Interviewer: The target is a bacterial ferredoxin: MIVHYGYLDASGEYFITVDDSKCSVCEEKGCIKACPKSILVERENDYGEKVMVVKDEIRKMLKYVCSECKPSVNRLPLPCVTACPYDAITHSW

The starting binder is a 126-residue nanobody: QVQLVESGGGSVQAGGSLRLSCAASGNISSIHNYGWFRQAPGKEREGVAALLLRVDLTYYADSVKGRFTVSLDNAKNTVYLQMNSLKPEDTALYYCAASNSPYGSYFRNPEKYDYWGQGTQVTVSA

Predicted structure:
Amino acid sequence: MIVHYGYLDASGEYFITVDDSKCSVCEEKGCIKACPKSILVERENDYGEKVMVVKDEIRKMLKYVCSECKPSVNRLPLPCVTACPYDAITHSW
Amino acid sequence: QVQLVESGGGSVQAGGSLRLSCAASGNISSIHNYGWFRQAPGKEREGVAALLLRVDLTYYADSVKGRFTVSLDNAKNTVYLQMNSLKPEDTALYYCAASNSPYGSYFRNPEKYDYWGQGTQVTVSA
């Protein structure tokens, strides 16, 4: 199951996307520790699988919260993506 | 252009310890990830441990958690695998691997690693 966390507004699309089928096999969830803003947590999805999700209160603020990892120049691969050994996480921006 | 040479393998009785070394040379400044893999006779190569340098994270296979520790000595460009409380099922040919991808390497997916050593044998007797 592919789940999108975030929003669309006049300035763009701001989604963090999780492939639950890849994420659910991961026990470590290193992405949670790797995020410098601590916006990721582990929760059970509707199928009882433990997956990474974006905190509810942050979902409408992703453009601003993730800006530290997304400089306009010399942008490196994201810490949350880098930490995921199953390639389960993508960002729309 | 990266060479990896493993050493430190050998025979040990169950409950013993060994430390494997993986000396890296060549264009090593481009390496972002190291991994240890092992292969027992008649079995598939499996991931044992991984070191993700960009995010300073380590991963371990469930079968070795609490017993094995991966580390890096930057001054010597050498990756270590400290193996404690060894069991007969740890008997295998152990390989050091490295990836120059700025993304994390998938220690469960050997095809994602760019460079490999020739391996060092570890034998654990009952």

Where do they meet?

Designer: Mainly along target residues Leu76 to Asp87, a short helix with flanking loops, and beside it at Glu27 to Ala34. The nanobody uses CDR2, CDR3 and framework Lys65. Numbering runs sequentially along each chain, with no antibody scheme. All structures and effects on binding here are computed, not measured.

Interviewer: What does Y103V + Y106I do?

Designer: Binder Tyr103 rests on target Pro77, while Tyr106 has no steady partner. The candidate is predicted to bind more weakly and has no reliable pose. Losing the ring against Pro77 may contribute.

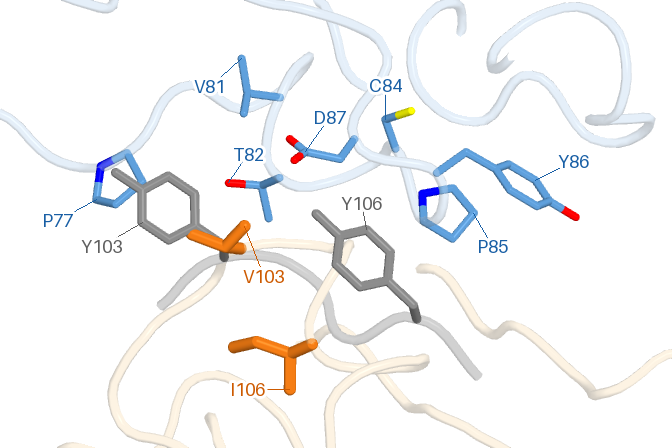
Y103V + Y106I near target Pro77, Val81 and Tyr86, with old side chains gray, new ones orange and target residues blue. These views use one predicted model apiece and draw its polar contacts as dashes; some don't hold up in repeat predictions, and the text doesn't count them.

Interviewer: And L52P + R108E?

Designer: Binder Leu52 grazes target Thr82 and Ala83; Arg108 lies against target Tyr86 and hydrogen-bonds to it. The pair is computed to be unfavorable, with an uncertain placement. Proline might distort CDR2, or the charge reversal might be responsible.

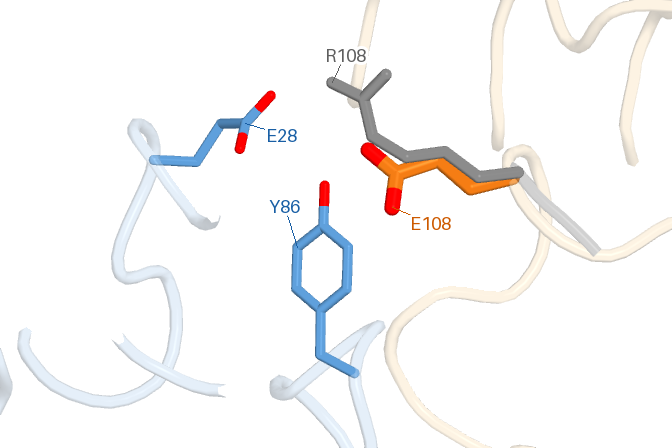
R108E laid onto the earlier pose, near target Glu28 and Tyr86.

Interviewer: What about L52A + Y103H?

Designer: These alter the light touch on target Thr82 and Ala83 and the packing on Pro77. The candidate underperforms in silico. No dependable pose emerges, though both changes plausibly remove useful nonpolar surface.

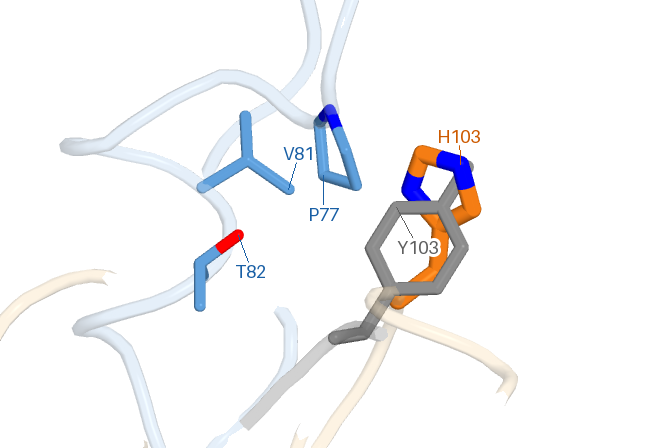
Y103H beside target Pro77, Val81 and Thr82.

Interviewer: How does R54L + Y106L fare?

Designer: Binder Arg54 touches target Leu76 and hydrogen-bonds to Thr82 and the Pro77 backbone; Tyr106 makes no lasting contact. This candidate is predicted to bind far more tightly and becomes the current lead. Neither leucine steadily touches the target, although binder Tyr103 gains packing on Thr82. The contacts hardly explain so large a gain.

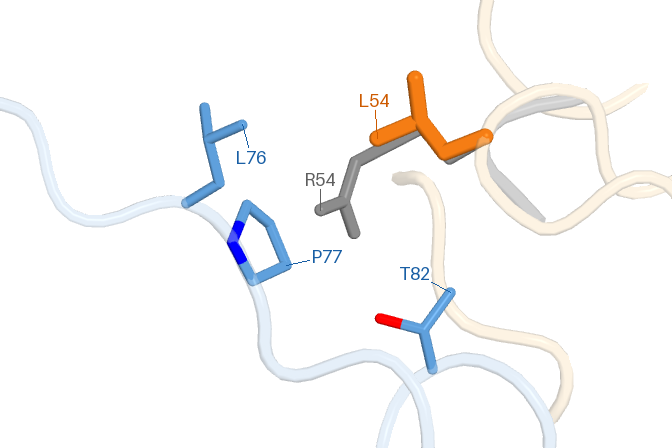
R54L beside target Leu76, Pro77 and Thr82.

Interviewer: From there, L57R + Y103T?

Designer: Binder Leu57 sits on target Gly30 and Ala83, and Tyr103 covers target Pro77, Val81 and Thr82. The changes are expected to hurt badly, and leave no trustworthy pose. A long charged chain and a small polar one probably suit these largely nonpolar patches poorly.

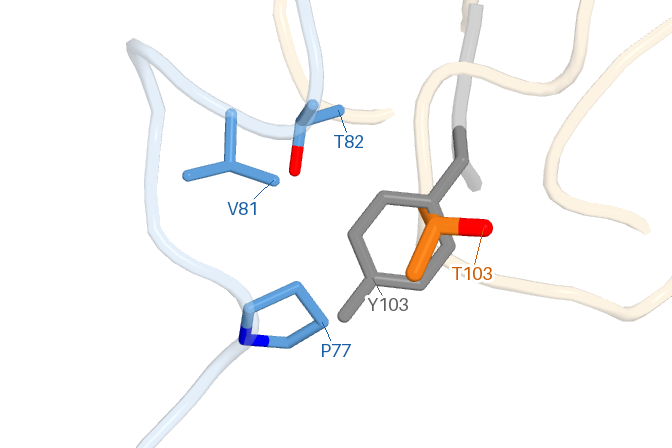
Y103T laid onto the earlier pose, near target Pro77, Val81 and Thr82.

Interviewer: What happens with L54R?

Designer: Binder Leu54, which lacks a steady partner, reverts to arginine. This outperforms the current lead in silico and replaces it. Arg54 meets target Leu76 again, and target Thr82 gains binder Pro102 while losing Val55. Binder Asp62 also no longer sits near target Glu27, perhaps easing repulsion.

Only Y106L now separates this design from the start, so it earns credit for the net gain. It may act indirectly, by shaping CDR3.

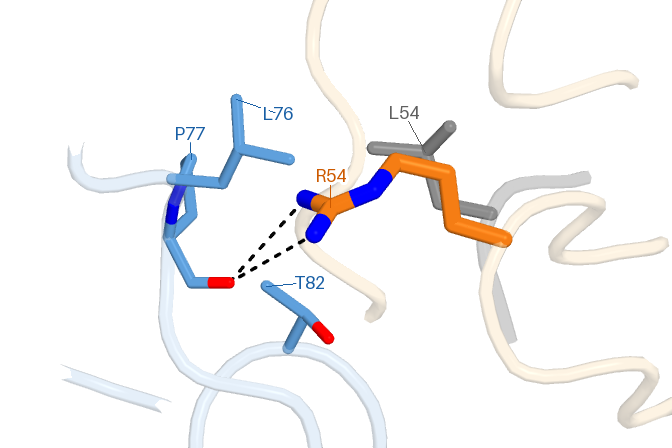
L54R beside target Leu76, Pro77 and Thr82.

Interviewer: And L57I?

Designer: Binder Leu57 contacts target Gly30 and Ala83. Predicted binding is essentially unchanged, so the current lead stays. Isoleucine keeps Gly30 and trades Ala83 for target Lys33, suggesting some freedom in hydrophobic shape here.

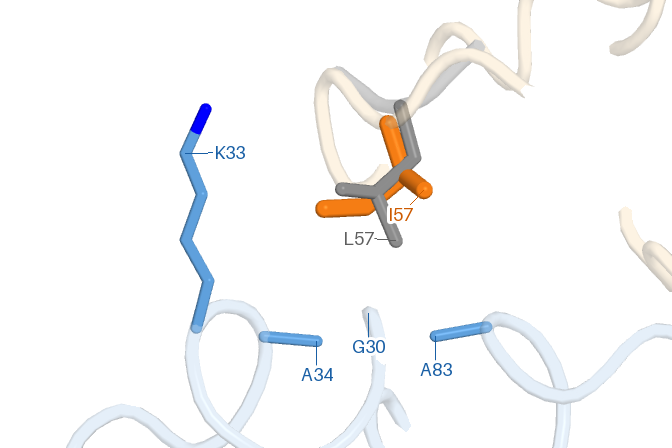
L57I among target Gly30, Lys33, Ala34 and Ala83.

Interviewer: What does R108E do alone?

Designer: Binder Arg108 leans on target Tyr86. The change is computed to be strongly unfavorable. Glutamate finds no stable contact, and binder Pro102 and Tyr103 lose target Thr82, though Arg54 and Val55 pick it up. A shorter, negative side chain probably covers the tyrosine ring poorly and suits this acidic site less.

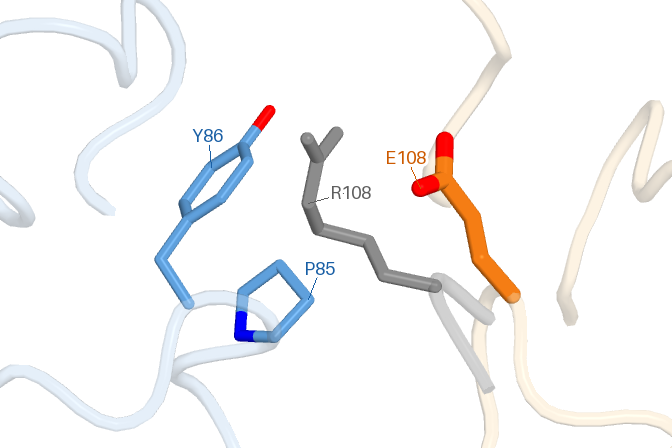
R108E beside target Pro85 and Tyr86.

Interviewer: How about Y103L + R108K?

Designer: Binder Tyr103 spans target Pro77, Val81 and Thr82, with Arg108 on target Tyr86. The candidate is predicted to bind more weakly. Lysine still reaches Tyr86, but leucine retains only Thr82. That points toward the lost ring, without separating the two changes.

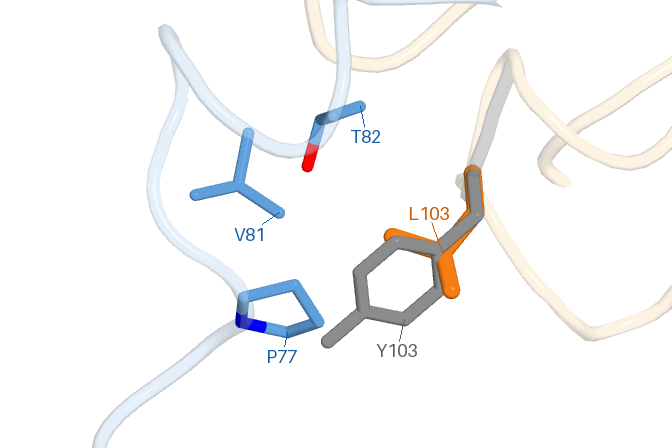
Y103L beside target Pro77, Val81 and Thr82.

Interviewer: And S105F?

Designer: Binder Ser105 brushes target Cys84, Pro85 and Asp87. The change is computed to be roughly neutral and is not kept. Phenylalanine lies against Asp87, and its backbone hydrogen-bonds to that of Cys84. A ring beside a carboxylate may simply offer little.

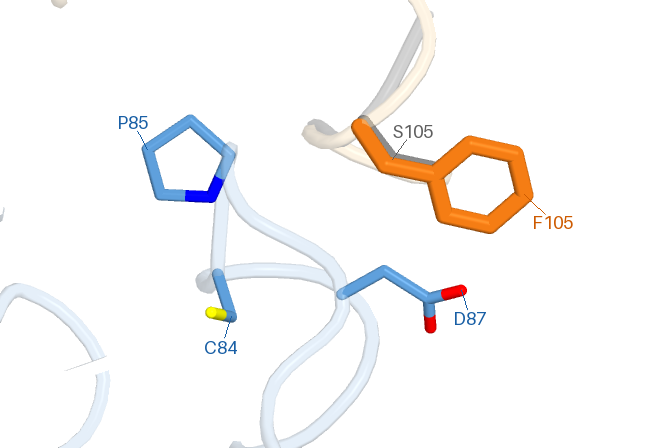
S105F beside target Cys84, Pro85 and Asp87.

Interviewer: What comes of V55T + P102M?

Designer: Binder Val55 nestles among target Ala34, Pro79 and Ala83, while Pro102 touches target Pro77 and Thr82. The pair underperforms severely in silico, with no settled pose. Threonine may put a hydroxyl in a nonpolar hollow, though methionine could also loosen the loop.

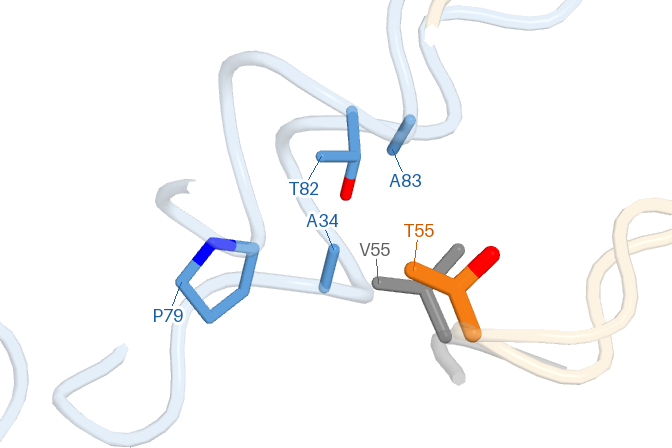
V55T among target Ala34, Pro79, Thr82 and Ala83.

Interviewer: And Y59F + P102Y?

Designer: Binder Tyr59 contacts target Glu28, Ala83 and Pro85, hydrogen-bonding to the Ala83 backbone; Pro102 rests on target Pro77 and Thr82. The pair is computed to be favorable and becomes the current lead. Phe59 keeps only Pro85, whereas Tyr102 holds both of proline's partners and adds target Leu76. Binder Arg108 gains Pro85, and Val55 loses Ala83. Broader coverage by Tyr102 may outweigh the lost hydrogen bond, but neither change is seen alone.

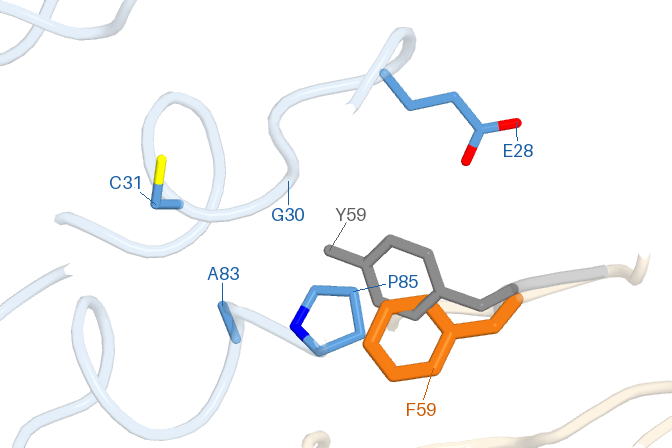
Y59F near target Glu28, Ala83 and Pro85.

Interviewer: How does V55T + S105Y compare?

Designer: Binder Val55 now touches target Ala34 and Pro79, and Ser105 hydrogen-bonds to target Asp87. The candidate is predicted to bind far more weakly and cannot be placed reliably. Threonine again falls under suspicion, but replacing serine could also cost its hydrogen bond.

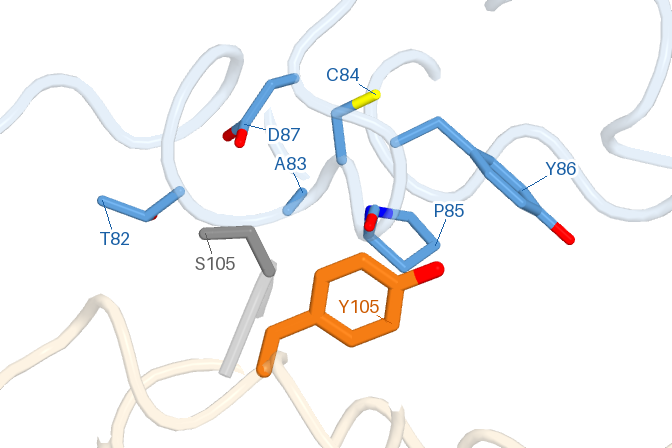
S105Y laid onto the earlier pose, near target Cys84, Pro85 and Asp87.

Interviewer: What about V55I + G104F?

Designer: Binder Val55 meets target Ala34 and Pro79; Gly104 shares a backbone hydrogen bond with target Thr82. Together the changes are expected to hurt greatly. Isoleucine trades Ala34 for target Ala83, while phenylalanine keeps the bond and adds Ala83 and Pro85. The extra bulk may strain a close fit.

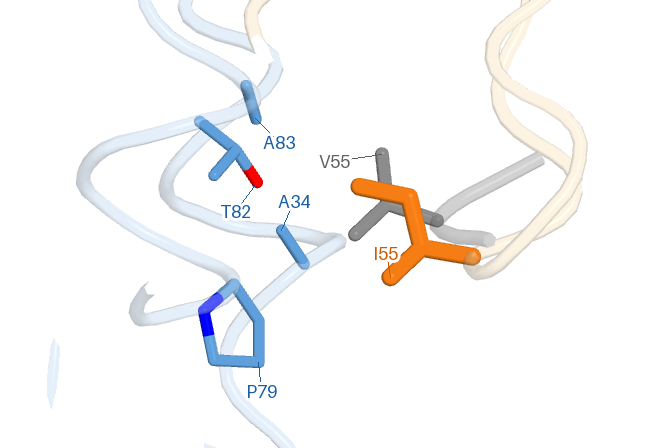
V55I among target Ala34, Pro79, Thr82 and Ala83.

Interviewer: And G104Y?

Designer: Binder Gly104 makes that same backbone bond to target Thr82. This change is computed to be highly unfavorable. Tyrosine preserves the bond and reaches target Ala83 and Pro85, but binder Leu57 shifts off Ala83, Phe59 loses Pro85, and Tyr102 loses target Leu76. The ring seems to gain its contacts by displacing its neighbors.

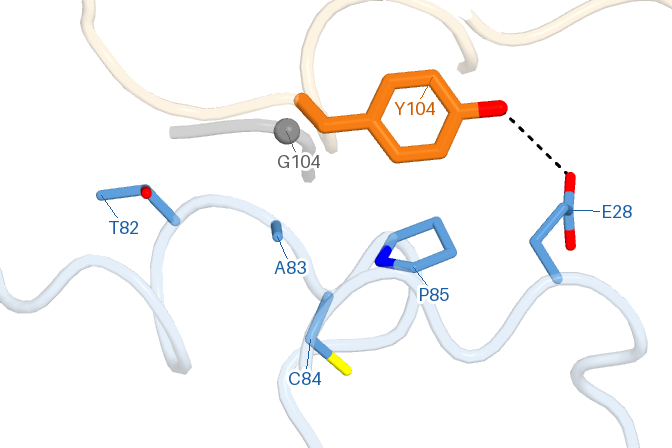
G104Y near target Thr82, Ala83 and Pro85.

Interviewer: What does D56Q + G104H do?

Designer: Binder Asp56 only skims target Lys33, and Gly104 bonds to the target's Thr82 backbone. The candidate underperforms by a wide margin in silico, without a credible pose. That fits crowding at position 104, although D56Q may contribute.

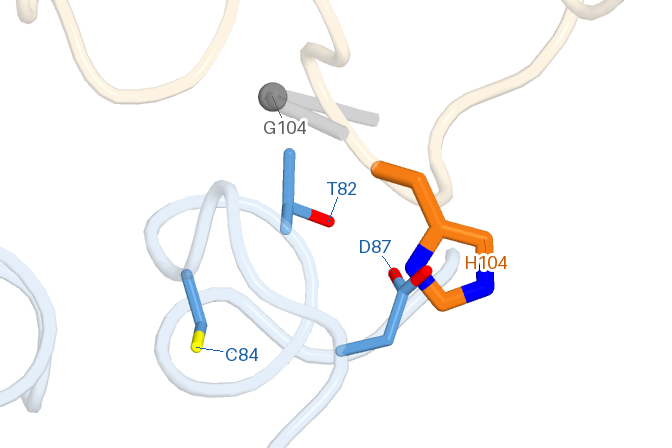
G104H beside target Thr82, Cys84 and Asp87.

Interviewer: Which design comes out best overall?

Designer: The one carrying Y59F + P102Y + Y106L. Its interface is confidently modelled, and it is predicted to bind far more tightly than the start.

Its sequence is: QVQLVESGGGSVQAGGSLRLSCAASGNISSIHNYGWFRQAPGKEREGVAALLLRVDLTFYADSVKGRFTVSLDNAKNTVYLQMNSLKPEDTALYYCAASNSYYGSLFRNPEKYDYWGQGTQVTVSA

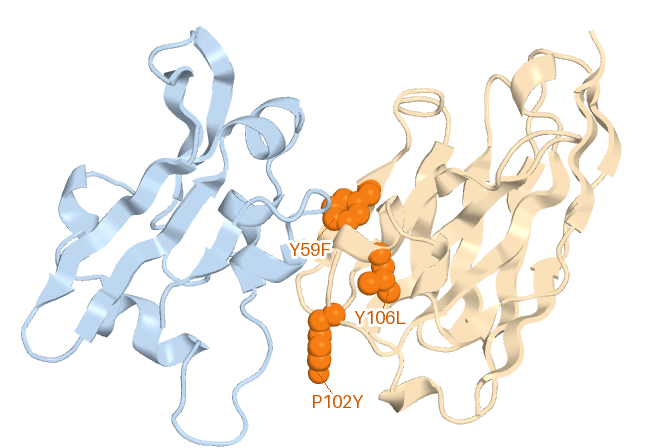
The whole final complex, with the target pale blue, the binder pale orange and the side chains of Y59F + P102Y + Y106L as orange spheres.

Interviewer: So what does this target want from a binder?

Designer: The predictions favor broad, close packing around the target's short helix. In CDR3, that means aromatic rings at 102 and 103 over target Leu76, Pro77, Val81 and Thr82, glycine at 104 against the Thr82 backbone, and arginine at 108 on target Pro85 and Tyr86. Leucine is favored over tyrosine at 106 despite making no steady contact.

In CDR2, they favor arginine at 54 by target Leu76, valine at 55 against Ala34 and Pro79, leucine or isoleucine at 57 over Gly30, and a ring at 59 on Pro85. Binder Ser105 and Lys65 add polar links to target Asp87 and Glu27, respectively.

The predictions argue most clearly against a bulky ring at binder position 104 and glutamate at 108. Polar replacements at 55 or 57 and smaller residues at 103 also look risky, though that evidence comes only from paired changes.